Edits to a minibinder against a Bacillaceae DUF2573 protein

The target is a DUF2573 domain-containing protein from Bacillaceae. Its site is helical and combines aromatic and aliphatic side chains with polar ones, including many lysines and arginines.

Target sequence: MDKTFKDQFDGLFEKYCDLLIGTSEADRQERVQMWALYTHMAKTMPNLVRHWNAEYPEFKLAMKQVSTEVKEMNEQHRENNQKRKDD

Starting minibinder, 94 residues: PSDEEIENMSFDELAEKAEEAYEEVERLAEEAEEEEEDEEIDDIEDDAIDAIIHVGLIDNMRDEVESDPELWEAALNSLRENLRELIELAERLQ

The two are predicted to dock like this:
């Protein structure tokens, strides 16, 4: 894999996280990545994801928590942006 | 709201309606889960969370896109798509 391409891709994802949740800090970036990949797999291969969730109920719960955390971080970022504009 | 009404909504109207539709999905899902746990309800909730996150992303990008007509139209179309999905998800719970 070309290093220049990897740096550009990583930069794209960092920018995505900045726009989505206001940060690209590594732990939060990882949660966004898990949410994004899970969402894509759930839409493109729903039977696989349903099977996995049925086989591993604790995974299903933890994955819901990750998705909720991303939603909450996104909502907080939106609220912070709204306060700046209202000022 | 009809497809025609959605096409005529402003950016702020689309975002507001998406939040209302998301809240309706959550309300209906909670009621449905009280009667019986169902994998379809879980899938609907996951899809609703994804949709409202995308609405929030588009809202956060407003300043970046509103001065470029092509990006502005793309943002409006994305809001419309997410709003339609949220409405459809709520209908599936009814």

Every structure and binding outcome described here is computed, and none is measured.

At the start, the binder's third helix supplies most of the interface. Its Ile53 and Leu57 cover a hydrophobic patch formed by target Tyr16, Leu19, Leu20, Trp35 and Val70, while acidic residues on either side meet the target's positive charges. Each mutant edits the running best, initially this design.

The mutant p.Glu19Arg/p.Asp63Ser ranks about level with the start. Binder Arg19 rests against target Arg78, putting like charges where there was a salt bridge, and Ser63 gives up the bridge to target Lys85. Binder Asp59 also loses its bridge and Met61 leaves target Leu19, while binder Asn60 gains a hydrogen bond to the backbone of target Leu20. These peripheral charge pairs seem dispensable.

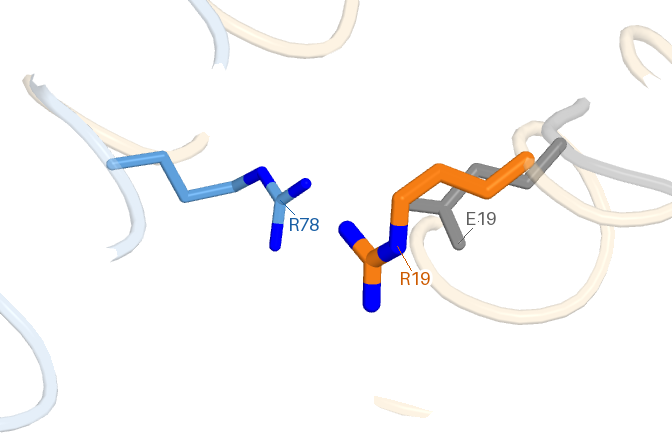
The edit p.Glu19Arg beside target Arg78, with the old side chain in gray, the new one in orange and the target in blue. Here and below, any dashes link polar atoms that lie close in one sampled model; the description keeps to bonds found in a majority of the models.

With p.Ile58Val/p.Ser67Gly, predicted binding is essentially unchanged. Neither binder position, 58 in the third helix or 67 in a loop, keeps steady contact with the target before or after.

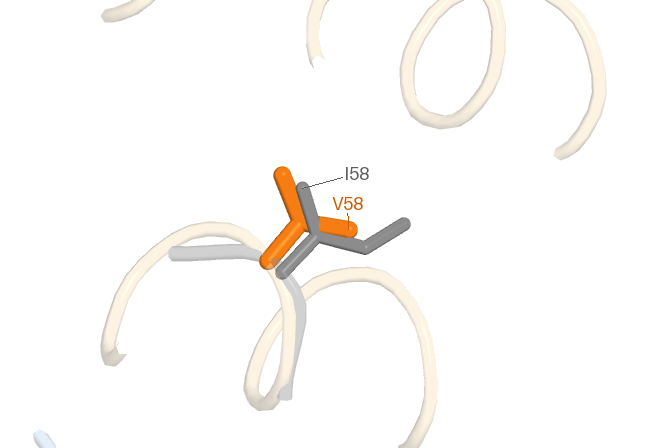
The edit p.Ile58Val, with no target residue near enough to draw.

The mutant p.Glu45Ala/p.Ile53Phe ranks worse. Binder Glu45 had paired with target Lys64, and Ile53 had nestled among target Leu20, Trp35, Val70 and Lys71. The new complex cannot be placed reliably; the missing charge, the bulkier ring or both could be responsible.

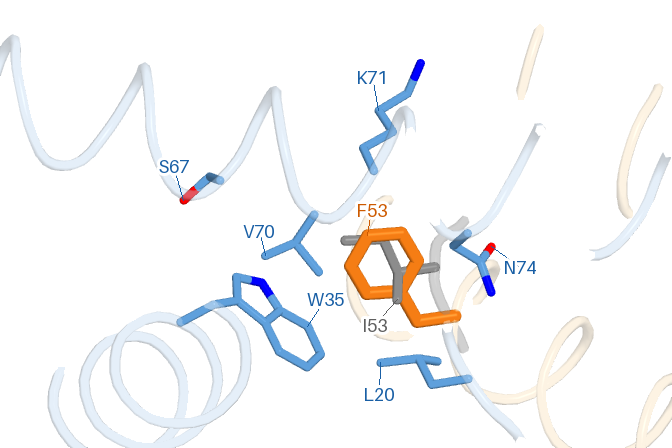
The edit p.Ile53Phe among target Leu20, Trp35, Val70 and Lys71.

For p.Asp43Trp/p.Ile53Tyr, the ranking hardly moves, and the start remains the running best. Binder Trp43 trades a salt bridge with target Arg50 for broad packing along Tyr38, Ala42, Pro46, Val49 and Arg50, plus a hydrogen bond to Tyr38. Binder Tyr53 lies against target Tyr16, Leu19 and Leu20 and hydrogen-bonds to the Tyr16 backbone. The binder shifts, gaining a salt bridge from its Glu26 but losing those from Asp42 and Glu45, so gains and losses may cancel.

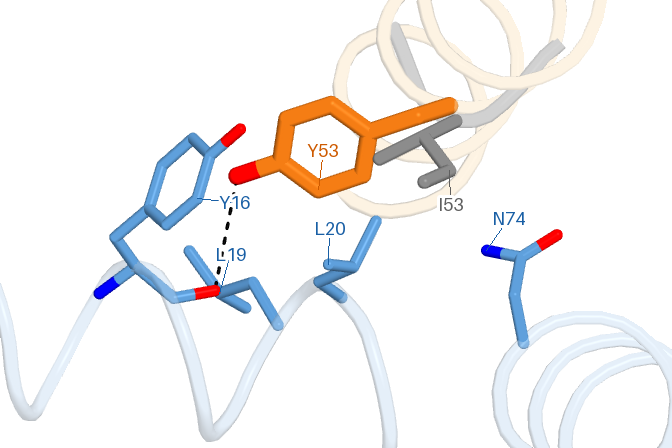
The edit p.Ile53Tyr near target Tyr16, Leu19 and Leu20, with the old binder overlaid on the new pose.

Predicted binding is weaker with p.Asp50Met/p.Asn60Gln. Binder Asp50 had touched target Thr39, while binder Asn60 had hydrogen-bonded to target Asn81 and the Leu19 backbone. Both replacements are longer and may crowd the interface, but there is no dependable pose to confirm this.

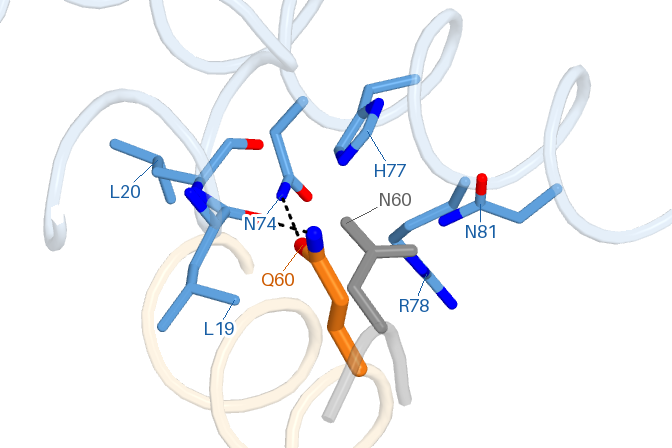
The edit p.Asn60Gln near target Leu19, Arg78 and Asn81.

At the same positions, p.Asp50Ser/p.Asn60Ser ranks better and becomes the running best. Binder Ser50 hydrogen-bonds to target Trp35 and Thr39, where aspartate only leaned on Thr39. Binder Ser60 exchanges the asparagine's contacts for a hydrogen bond to target Asn74. Small hydroxyl side chains plausibly satisfy these polar partners without bulk or charge beside the hydrophobic patch, though neither edit can be credited alone.

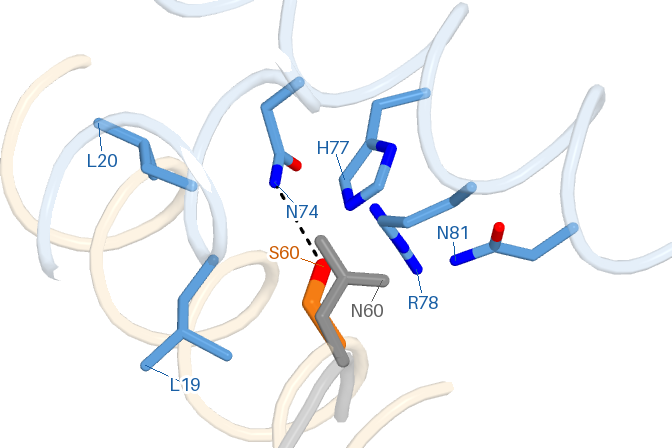
The edit p.Asn60Ser near target Leu19, Asn74 and Asn81.

The mutant p.Ile53Asn/p.Ser60Phe ranks far worse and yields no trustworthy pose. A polar amide replaces the binder's hydrophobic contact with target Leu20, Trp35 and Val70, and a large ring replaces the hydroxyl that bonded to target Asn74. Either mismatch could account for the drop.

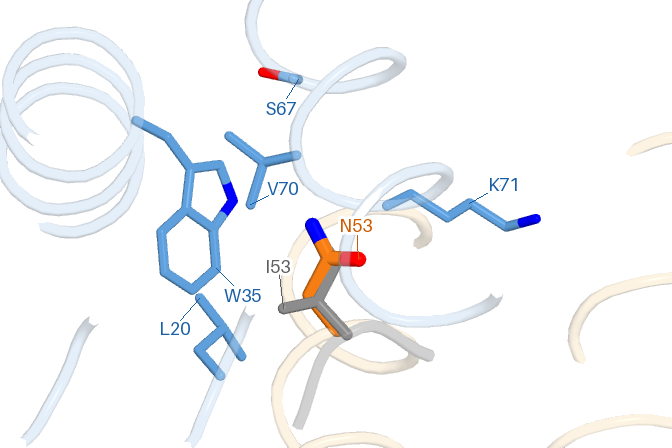
The edit p.Ile53Asn among target Leu20, Trp35 and Val70.

After p.Ala29Ile/p.Asp42Glu, predicted binding is about the same, and the edits are not kept. Binder position 29, in the second helix, has no lasting target contact either way. Binder Glu42 preserves the aspartate's packing and salt bridge with target Lys60, so the extra length appears to add little.

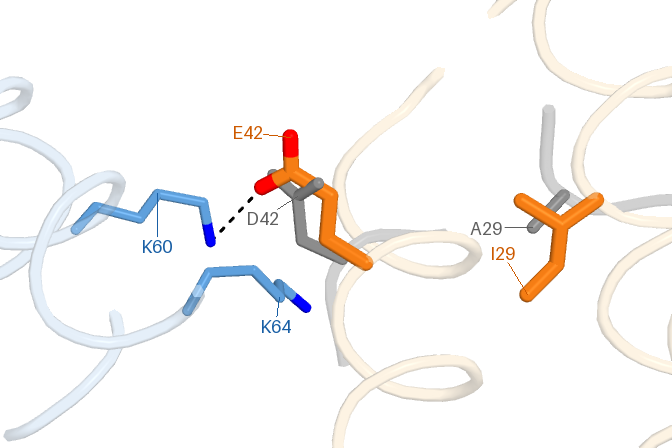
The edits p.Ala29Ile/p.Asp42Glu, with target Lys60 and Lys64.

Predicted binding is far weaker for p.Glu39Arg/p.Ile53Phe. Binder Glu39 had only grazed target Arg50 and Ala54, and the new arrangement is uncertain. Phenylalanine at binder position 53 again accompanies a decline, suggesting a poor fit, although an arginine near target Arg50 could add repulsion.

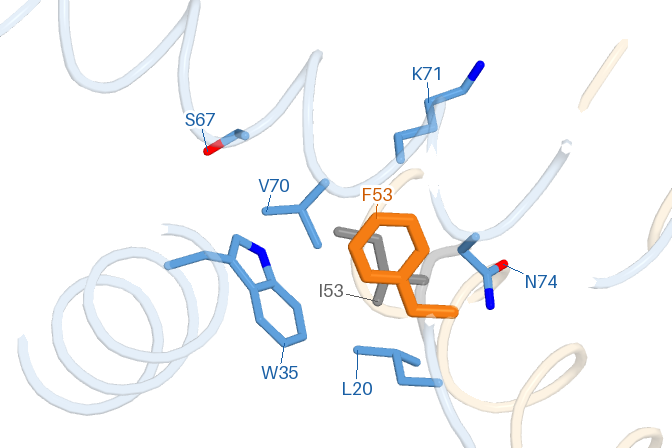
The edit p.Ile53Phe beside target Leu20, Trp35, Val70 and Asn74.

The mutant p.Asp42Thr/p.Leu57Arg ranks worse. Binder Thr42 still touches target Lys60, with a hydrogen bond in place of the salt bridge. Binder Leu57 had covered target Tyr16, Leu19 and Leu20, but arginine reaches only Leu20, and binder Met61 comes away from target Leu19. Reduced hydrophobic cover is a likely cost, perhaps along with the lost charge pair.

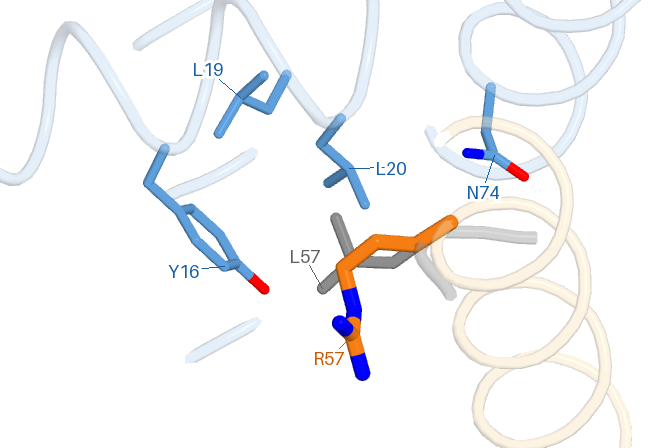
The edit p.Leu57Arg beside target Tyr16, Leu19 and Leu20.

With p.Ile52Gln/p.Leu57Trp, the design ranks far worse. Binder Ile52 had lain along target Lys71, whose hydrocarbon stem offers a nonpolar surface. Glutamine may suit that surface less, and tryptophan may overfill the leucine's place by target Tyr16, Leu19 and Leu20. The pose is too uncertain to tell.

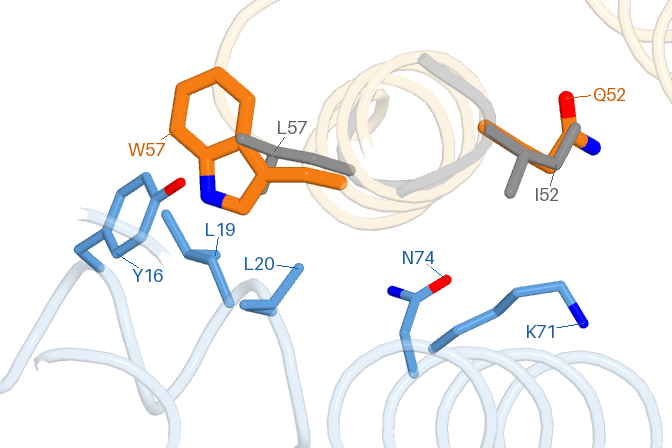
The edits p.Ile52Gln/p.Leu57Trp, with target Tyr16, Leu19, Leu20 and Lys71.

For p.Asp42Trp/p.Glu45Asp, predicted binding is far stronger, and this mutant becomes the running best. Binder Trp42 gives up the salt bridge to target Lys60 but spreads across Lys60, Leu61 and Lys64, with a backbone hydrogen bond to Lys64. Binder Asp45 keeps the bridge to target Lys64 on a shorter side chain. The indole's cover of a leucine and lysine stems is a plausible source of the gain, but the edits are not tested separately.

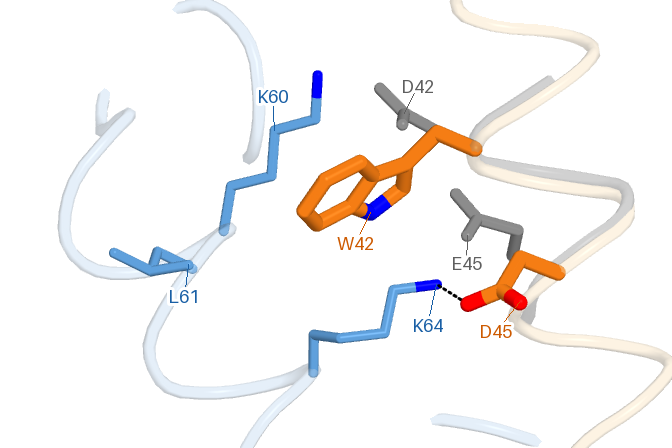
The edits p.Asp42Trp/p.Glu45Asp beside target Lys60, Leu61 and Lys64.

Against this design, p.Asp45Ser/p.Ser50Ile ranks far worse. Binder Ser45 offers target Lys64 a hydrogen bond instead of a salt bridge, and binder Ile50 touches target Thr39 without the serine's hydrogen bonds. Packing also disappears between binder Ile53 and target Leu20, and between binder His54 and target Trp35, suggesting that the disturbance spreads into the hydrophobic patch.

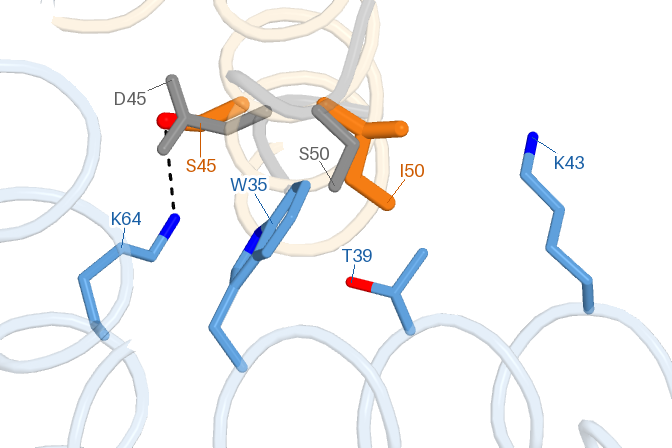
The edits p.Asp45Ser/p.Ser50Ile, with target Trp35, Thr39 and Lys64.

Predicted binding becomes far weaker with p.Trp42Asp/p.Ser60Gln. Binder Asp42 recovers the salt bridge to target Lys60 but loses the packing against Leu61 and Lys64. Binder Gln60 still bonds to target Asn74, adds hydrogen bonds to His77 and the Leu19 backbone, and touches Arg78. These polar gains apparently cannot replace the tryptophan, or the glutamine carries a cost of its own.

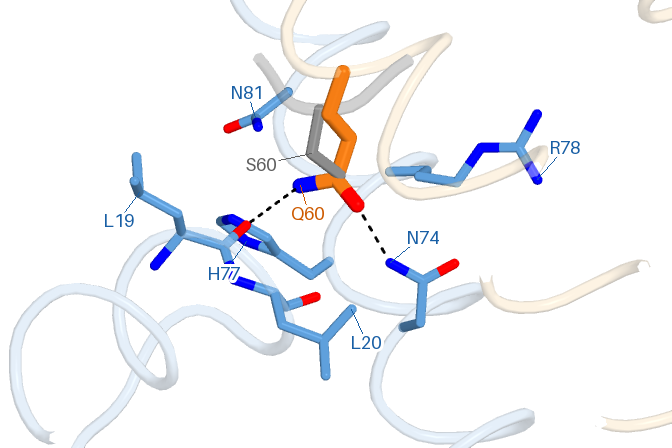
The edit p.Ser60Gln among target Leu19, Asn74, His77 and Arg78.

The mutant p.Trp42Asp/p.Ser60Asp also ranks far worse, with no reliable placement on the target. It removes the same indole and puts a charge where the binder's serine met target Asn74. The shared reversion points toward a role for binder Trp42 without isolating it.

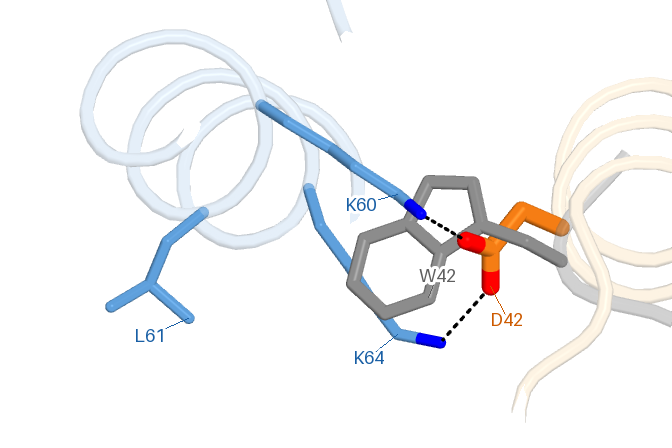
The edit p.Trp42Asp beside target Lys60, Leu61 and Lys64.

With p.Ile53Trp/p.Met61Val, predicted binding is far weaker. Tryptophan may be too large for the isoleucine's place between target Leu20, Trp35 and Val70, and valine may fall short of target Leu19, which methionine reached. No credible pose emerges to check either idea.

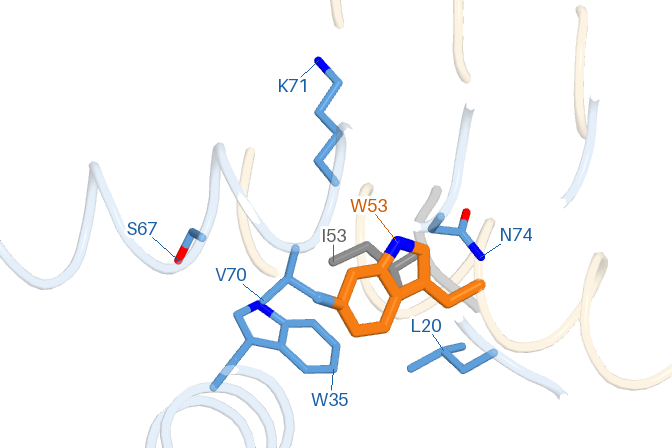
The edit p.Ile53Trp among target Leu20, Trp35, Val70 and Lys71.

The best design overall carries p.Asp42Trp/p.Glu45Asp/p.Asp50Ser/p.Asn60Ser. It ranks far better than the start, and its interface is predicted with confidence.

Final sequence: PSDEEIENMSFDELAEKAEEAYEEVERLAEEAEEEEEDEEIWDIDDDAISAIIHVGLIDSMRDEVESDPELWEAALNSLRENLRELIELAERLQ

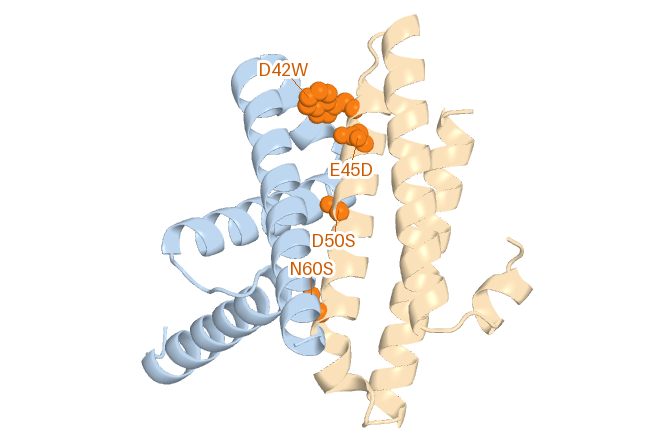
The final complex, with the target in pale blue, the binder in pale orange and side chains that differ from the start as orange spheres.

Against this target, the predictions favor a binder helix with an aliphatic center: Ile53 against target Leu20, Trp35 and Val70, and binder Leu57 against target Tyr16, Leu19 and Leu20, supported by binder Ile49, Ile52 and Met61. Beside that center they favor small hydroxyl side chains, with binder Ser50 bonding to target Trp35 and Thr39, and binder Ser60 to target Asn74. Toward the start of the helix, they favor tryptophan at binder position 42 over target Lys60, Leu61 and Lys64, together with aspartate at binder position 45. The outer salt bridges from binder Glu19 and Asp63 appear to matter less.

Because the edits come in pairs, what to avoid is an inference. The predictions disfavor mutants with asparagine, phenylalanine or tryptophan at binder position 53, where tyrosine only breaks even, alongside Trp43 and in a shifted pose. They also disfavor those with arginine or tryptophan at 57, side chains bulkier than serine at 50 or 60, no acid at 45, or a return from tryptophan to aspartate at 42.